User: The target is a CBS domain-containing protein from Glycomyces: MATARELMHNGCTCVKSDDSAANAARLMVQLNVGALPICGAEDEKIKGMVTDRDLVINVMAAGEDAEAYTVDRLPQGHLVLADANEDVEVTIAKMKEHQVHRIPVIDEGRLVGIIALADVSHRMPEAVTGGLVESIRS

The starting binder is a nanobody: EVQLVESGGGLVQPGRSLTLSCAASGFTSSIIFAGWYRQAPGKQRELVAAILRELTIYADSVKGRFTISRDNAKNSIYLQMNSLRPEDTALYYCAAVSLARAVLYWGQGTQVTVSS

The two are predicted to dock like this:
Amino acid sequence: MATARELMHNGCTCVKSDDSAANAARLMVQLNVGALPICGAEDEKIKGMVTDRDLVINVMAAGEDAEAYTVDRLPQGHLVLADANEDVEVTIAKMKEHQVHRIPVIDEGRLVGIIALADVSHRMPEAVTGGLVESIRS
Amino acid sequence: EVQLVESGGGLVQPGRSLTLSCAASGFTSSIIFAGWYRQAPGKQRELVAAILRELTIYADSVKGRFTISRDNAKNSIYLQMNSLRPEDTALYYCAAVSLARAVLYWGQGTQVTVSS
Repeated sequence: MATARELMHNGCTCVKSDDSAANAARLMVQLNVGALPICGAEDEKIKGMVTDRDLVINVMAAGEDAEAYTVDRLPQGHLVLADANEDVEVTIAKMKEHQVHRIPVIDEGRLVGIIALADVSHRMPEAVTGGLVESIRS
Repeated sequence: EVQLVESGGGLVQPGRSLTLSCAASGFTSSIIFAGWYRQAPGKQRELVAAILRELTIYADSVKGRFTISRDNAKNSIYLQMNSLRPEDTALYYCAAVSLARAVLYWGQGTQVTVSS
């Protein structure tokens, strides 16, 4: 079976933990994505994820100044990550369970890539991926 | 320039219905968040209902009576208010966020008055 590293897009943009919510939002628009990994400003290790929903709920709709609000102030729940060496089936199961469209791929705490739902559907048999797409959409 | 224009407010009797409309213009990218807030005299502005992407959110005080909806083709947001009560009396504001601007935009408000 393929590993998460073999399926992922190599390299991806992360937001530094001390970047502003406004910068995170601009990057999401530029990259046409709804979520970005957060990386440590000094150690470059994965610290979390920020979604457009997080920015809206916690910053913009809450009346905070998005240019002054650093992303490390956002509440973080359980991180949904793929280990670069895990079997892709483990990755698919996590995406299904947690209903995520994009999952960061990590090697020893460092962001090495990302897997999007479209990549999974395109490259994997329907029997393996059929429930994933349906469960995320609903 | 970004504009949000509310309409549909007015004076109505308790138990009646109103539909508020909000026409959005000047947004260069999609609206990720759209909602209705209200402010009664002497009170803080409070969220009434909102749409965040596909998710709808309601204040507890209006659940089951109010329904928010949107028409993306017309860039319009609606609030159907049924079974109106005197405590729903307030200035109602349309609000929206475009992710590209990272700012919450407000309309000027439309008054809803519920009294006998």

Where do they meet?

Model: At a largely helical site. With each chain numbered sequentially, the binder's CDR1 and CDR2 loops cover target Asp52, Arg53, Val56, Ile57 and Ala61, while CDR3 reaches residues including Ala22, Ala25, Val29 and Met60. All structures and outcomes here are computed, not measured.

User: If the binder's Ile32Pro mutant were made, would it lose grip on the target?

Model: Yes, its grip is predicted to loosen. Ile32 in CDR1 rests against target Asp52 and Val56, whereas the mutant cannot be placed reliably. Proline restricts the backbone and may distort the loop. The starting design stays.

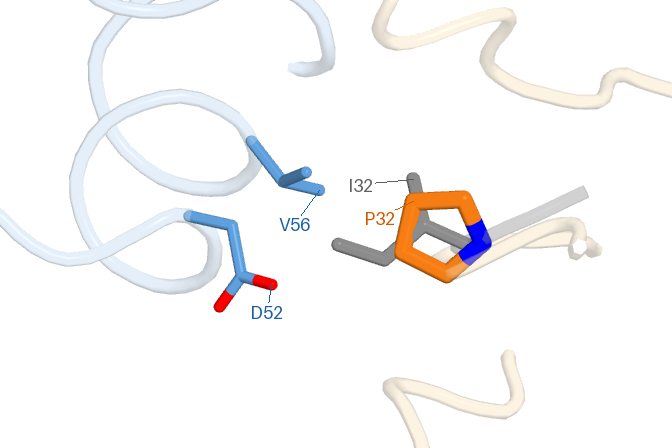
Ile32Pro beside target Asp52 and Val56, with the old side chain gray, the new one orange and target residues blue. Each close-up shows one of several predicted models, with close polar atoms joined by dashes; the text counts only contacts that most of the models share.

User: How would you describe the impact of Leu52Phe on binding?

Model: Positive, by prediction. Leu52 in CDR2 contacts target Arg53, Val56 and Ile57. Phenylalanine meets Asp52, Arg53 and Val56, while binder Phe33 picks up target Ile57. The broad ring probably covers this surface more fully. This becomes the best design so far.

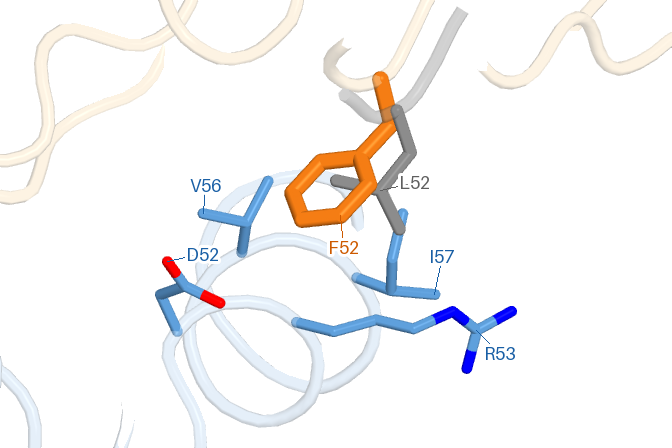
Leu52Phe with target Asp52, Arg53, Val56 and Ile57.

User: Could Val103Lys weaken the interaction?

Model: Unlikely; predicted binding stays similar. Either side chain at this CDR3 position only grazes target Met60, so there seems little to gain or lose. Val103 stays.

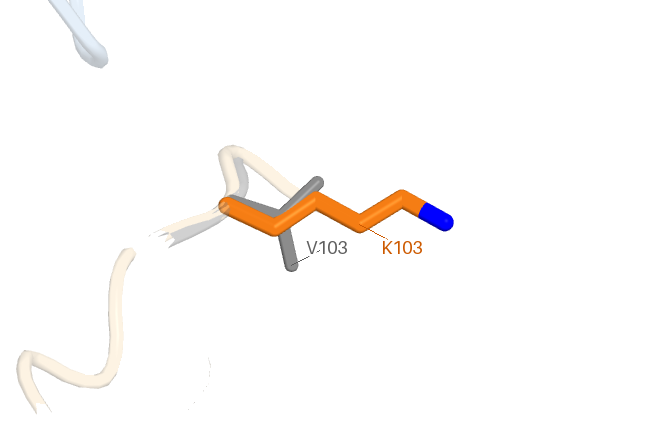
Val103Lys, with no target residue close enough to draw.

User: Would a mutant with both Leu99Gly and Leu104Tyr lose grip?

Model: Yes, its modelled grip is far looser. In CDR3, Leu99 gives up contact with target Ala25 and Val29, and glycine makes a backbone hydrogen bond to target Arg26. Leu104 touches target Met60 and Ala61; tyrosine keeps Met60 and hydrogen-bonds to its backbone.

The binder also shifts, gaining contacts through its Phe33, Tyr37 and Leu47, but parting Ile32 from target Asp52 and Val56, and Phe33 from target Ile57. Lost nonpolar packing may outweigh the new bonds, though neither mutation can be blamed alone. Both are dropped.

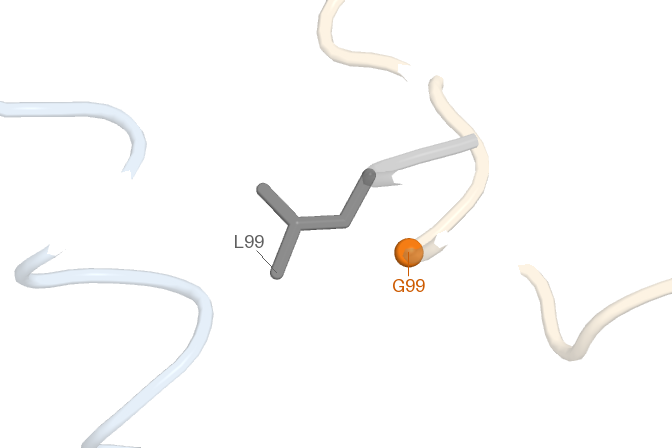
Leu99Gly, with the old binder laid onto the new pose and no target residue close enough to draw.

User: What is the impact of Ala102Leu?

Model: Strongly negative, the predictions say. Ala102 in CDR3 sits against target Ala22 and Met60, while leucine meets Ala22 and Arg26. The binder moves: its Ile32 trades target Asp52 and Val56 for Val29, and its Phe33 trades target Ile57 for Met60. Leucine seems too bulky for the original fit, so Ala102 stays.

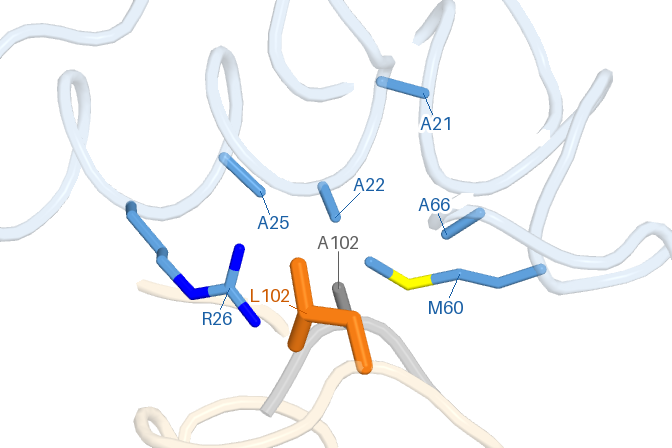
Ala102Leu among target Ala21, Ala22, Ala25, Arg26, Met60 and Ala66.

User: Could Ile32Val together with Ala34Met weaken the interaction?

Model: Unlikely; the pair is expected to strengthen it. In CDR1, the shorter valine keeps target Val56 but lets go of Asp52, and binder residue 34 has no consistent target contact before or after. These contacts don't explain the gain, and neither mutation can be credited separately. Both join the best design so far.

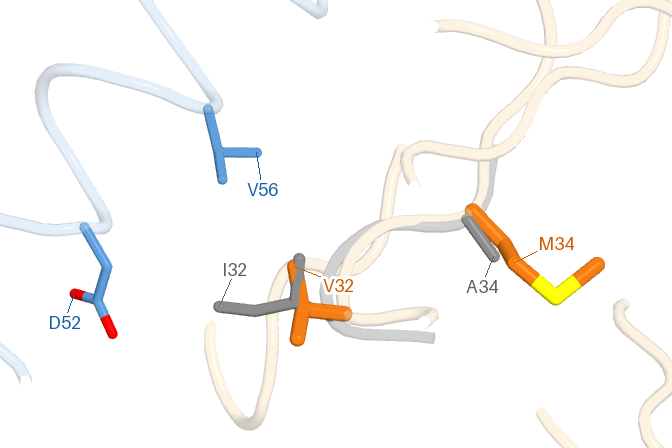
Ile32Val and Ala34Met with target Asp52 and Val56.

User: If the Leu99Ile mutant were made, would it lose grip?

Model: Yes, its predicted grip loosens greatly. Leu99 now lies against target Ala25, Val29 and Asp52. Isoleucine keeps only Val29 of these and adds a backbone hydrogen bond to Arg26, while binder Ala100 loses target Val29. Isoleucine is just as large but branches nearer the backbone, which suggests that shape matters here. Leu99 stays.

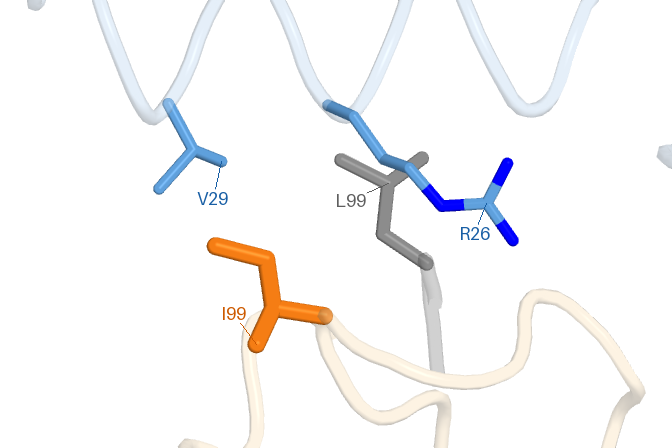
Leu99Ile with target Arg26 and Val29, the old binder laid onto the new pose.

User: How would you describe the impact of the binder's Ile57Ser?

Model: Negligible, as computed. This CDR2 isoleucine only brushes the target's own Ile57, and serine makes no lasting contact. So marginal a touch probably contributes little. The mutation is not carried forward.

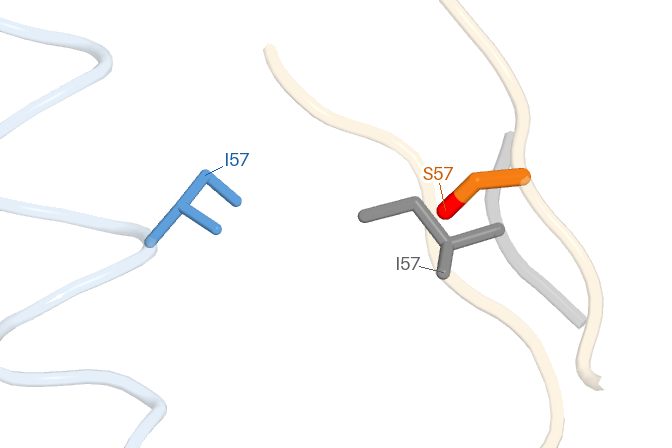
Binder Ile57Ser near target Ile57.

User: Could Leu99Arg weaken the interaction?

Model: Yes, it is predicted to weaken it severely. Leucine nestles against target Ala25, Val29 and Asp52, but arginine yields no trustworthy arrangement of the complex. A long, charged side chain probably suits this mostly nonpolar spot poorly, even with Asp52 nearby. It is dropped.

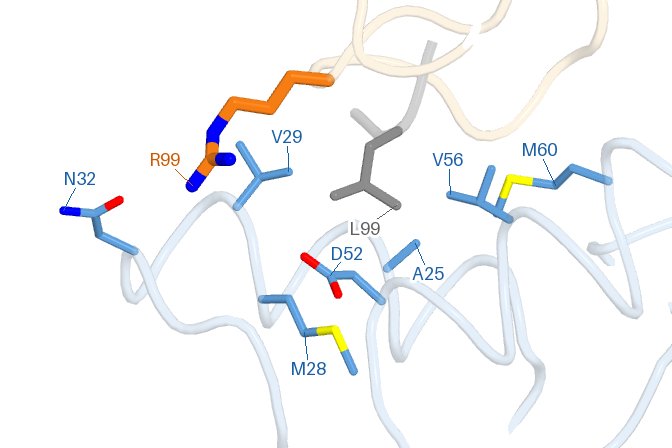
Leu99Arg laid onto the earlier design's pose, with target Ala25, Met28, Val29, Asn32, Asp52, Val56 and Met60.

User: Would the Leu55Glu mutant lose grip?

Model: No, its grip is expected to tighten. Leu55 in CDR2 hardly reaches target Arg53, whereas glutamate forms a salt bridge with it. Pairing opposite charges plausibly puts an underused position to work. This is now the best design so far.

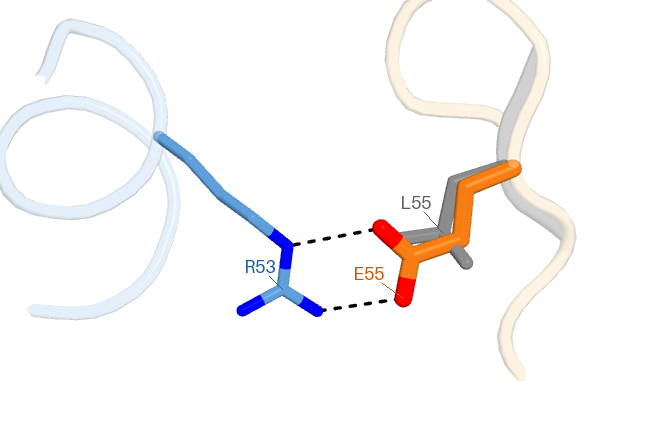
Leu55Glu with target Arg53.

User: What impact does Val97Ile have on binding?

Model: Next to none, in the predictions. Val97 in CDR3 contacts target Val56 and Met60, and isoleucine adds Ala61. However, binder Ala102 loses target Met60, and binder Leu104 loses both Met60 and Ala61. Gain and loss appear to cancel, and Val97 stays.

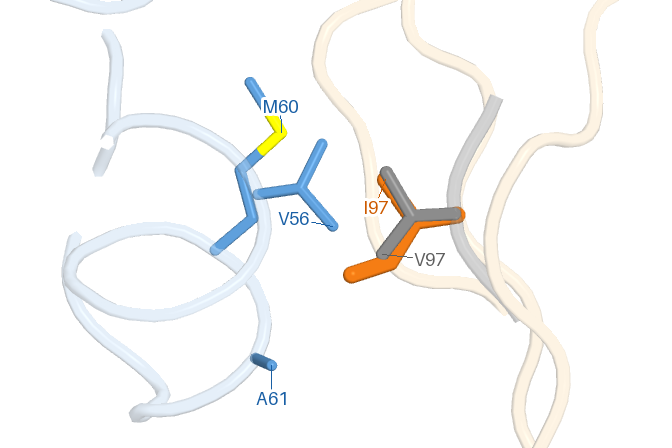
Val97Ile with target Val56, Met60 and Ala61.

User: Could Phe52Glu weaken the interaction?

Model: Yes, modelled binding weakens. In the best design so far, Phe52 spans target Asp52, Arg53, Val56 and Ile57. Glutamate keeps Arg53 and Ile57 and forms a salt bridge with that arginine, but loses the others. The bridge apparently cannot replace the ring's coverage, perhaps because binder Glu55 already pairs with the same charge. Phe52 stays.

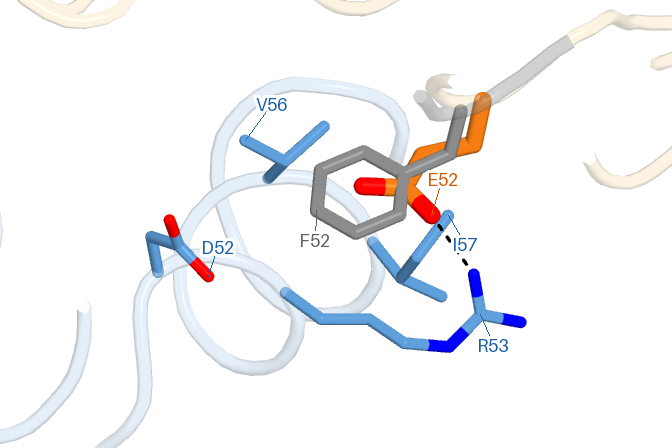
Phe52Glu with target Asp52, Arg53, Val56 and Ile57.

User: If Leu99Arg were made with Glu55 now in the binder, would that mutant lose grip?

Model: Yes, the predicted loss is again large. Leucine's contacts with target Ala25, Val29 and Asp52 give way to a complex too uncertain to interpret. The added salt bridge does not seem to compensate, so Leu99 remains.

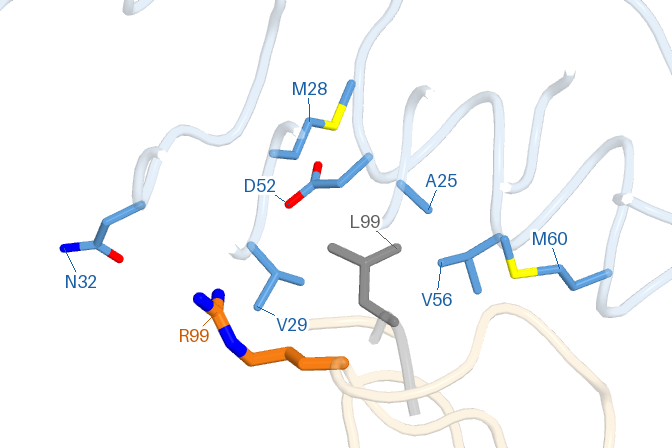
Leu99Arg overlaid on the earlier design's pose, amid target Ala25, Met28, Val29, Asn32, Asp52, Val56 and Met60.

User: How would you describe the impact of Val97Met?

Model: Negative, as modelled. Methionine keeps valine's contacts with target Val56 and Met60 and adds Ala61. Binder Ile57 settles against target Ile57, but binder Leu104 loses target Met60 and Ala61. Isoleucine makes a similar trade without penalty, so contacts alone don't explain the difference; methionine's length and flexibility may be the cost. Val97 stays.

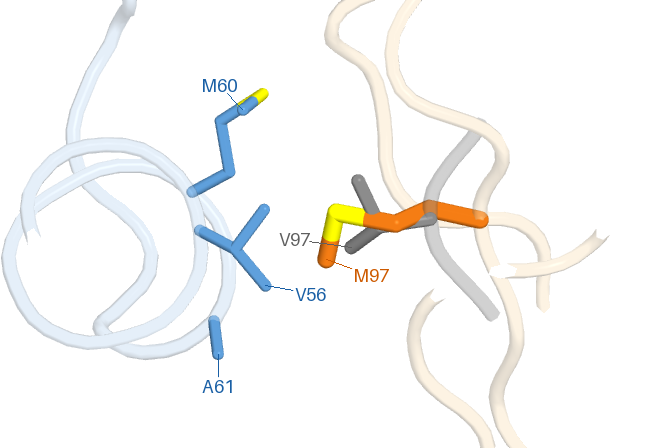
Val97Met with target Val56, Met60 and Ala61.

User: Could Ala100Ser weaken the interaction?

Model: Unlikely; it is expected to stay similar. Both small side chains lean on target Val29 from CDR3, and the added hydroxyl appears to bring nothing new. Ala100 is kept.

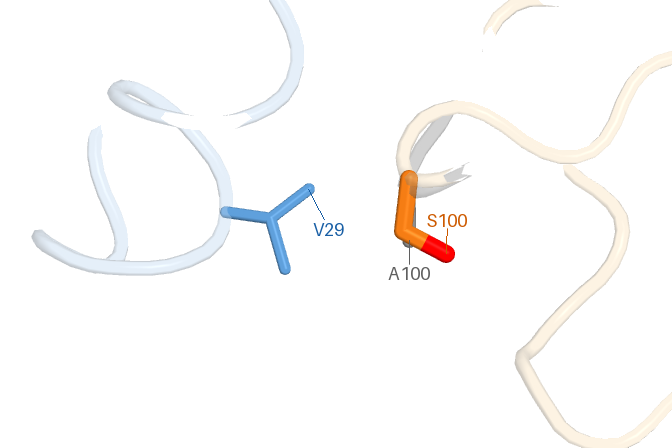
Ala100Ser with target Val29.

User: Would the Leu99Gln mutant lose grip?

Model: Yes, its computed grip falls sharply. Where leucine fits against target Ala25, Val29 and Asp52, glutamine leaves the binder without a dependable placement. It is close to leucine in size, so its polar amide and different shape are the likely trouble. It is dropped.

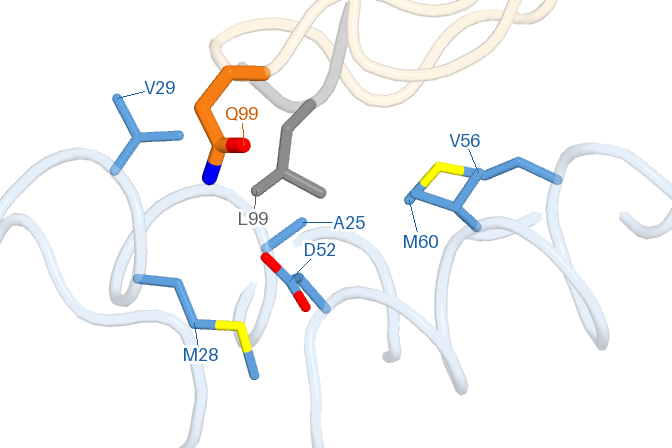
Leu99Gln laid onto the earlier design's pose, with target Ala25, Met28, Val29, Asp52, Val56 and Met60.

User: Which design ranks best overall?

Model: The one carrying Ile32Val, Ala34Met, Leu52Phe and Leu55Glu: EVQLVESGGGLVQPGRSLTLSCAASGFTSSIVFMGWYRQAPGKQRELVAAIFREETIYADSVKGRFTISRDNAKNSIYLQMNSLRPEDTALYYCAAVSLARAVLYWGQGTQVTVSS

Its predicted binding is far better than the starting design's, with moderate confidence in the modelled interface.

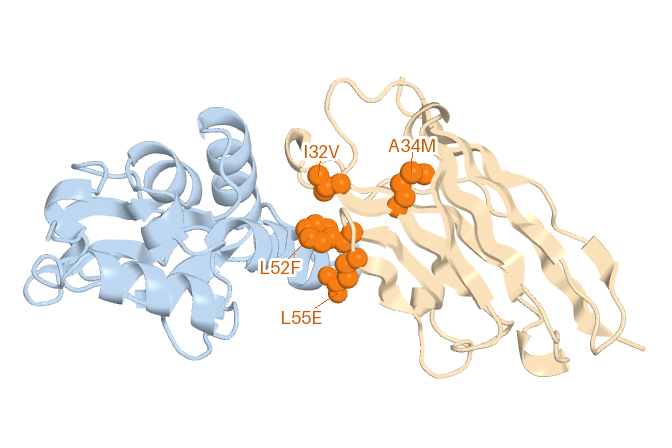
The whole final complex, with the target pale blue, the binder pale orange and side chains that differ from the start as orange spheres.

User: What does this target want from a binder?

Model: The predictions favor well-fitted nonpolar contact supported by matched charges. Binder Phe33 and Phe52 cover target Val56 and Ile57, and the ring at 52 outperforms leucine and glutamate. Binder Glu55 pairs with target Arg53, binder Arg53 pairs with target Asp52, and the framework's Tyr37 hydrogen-bonds to the backbone of target Ala61. In CDR1, Val32 and Met34 are favored as a pair.

In CDR3, the predictions favor leucine at 99, against target Ala25 and Val29, over every alternative tried. Around target Met60, they favor a compact valine or isoleucine at binder position 97 and a small alanine at 102, alongside Leu104. Binder positions 57, 100 and 103 tolerate the changes tried.

They argue against proline at 32, methionine at 97, extra bulk at 102, and charged, polar or differently branched side chains at 99. A salt bridge looks worthwhile where the old side chain does little, but not at the cost of broad packing.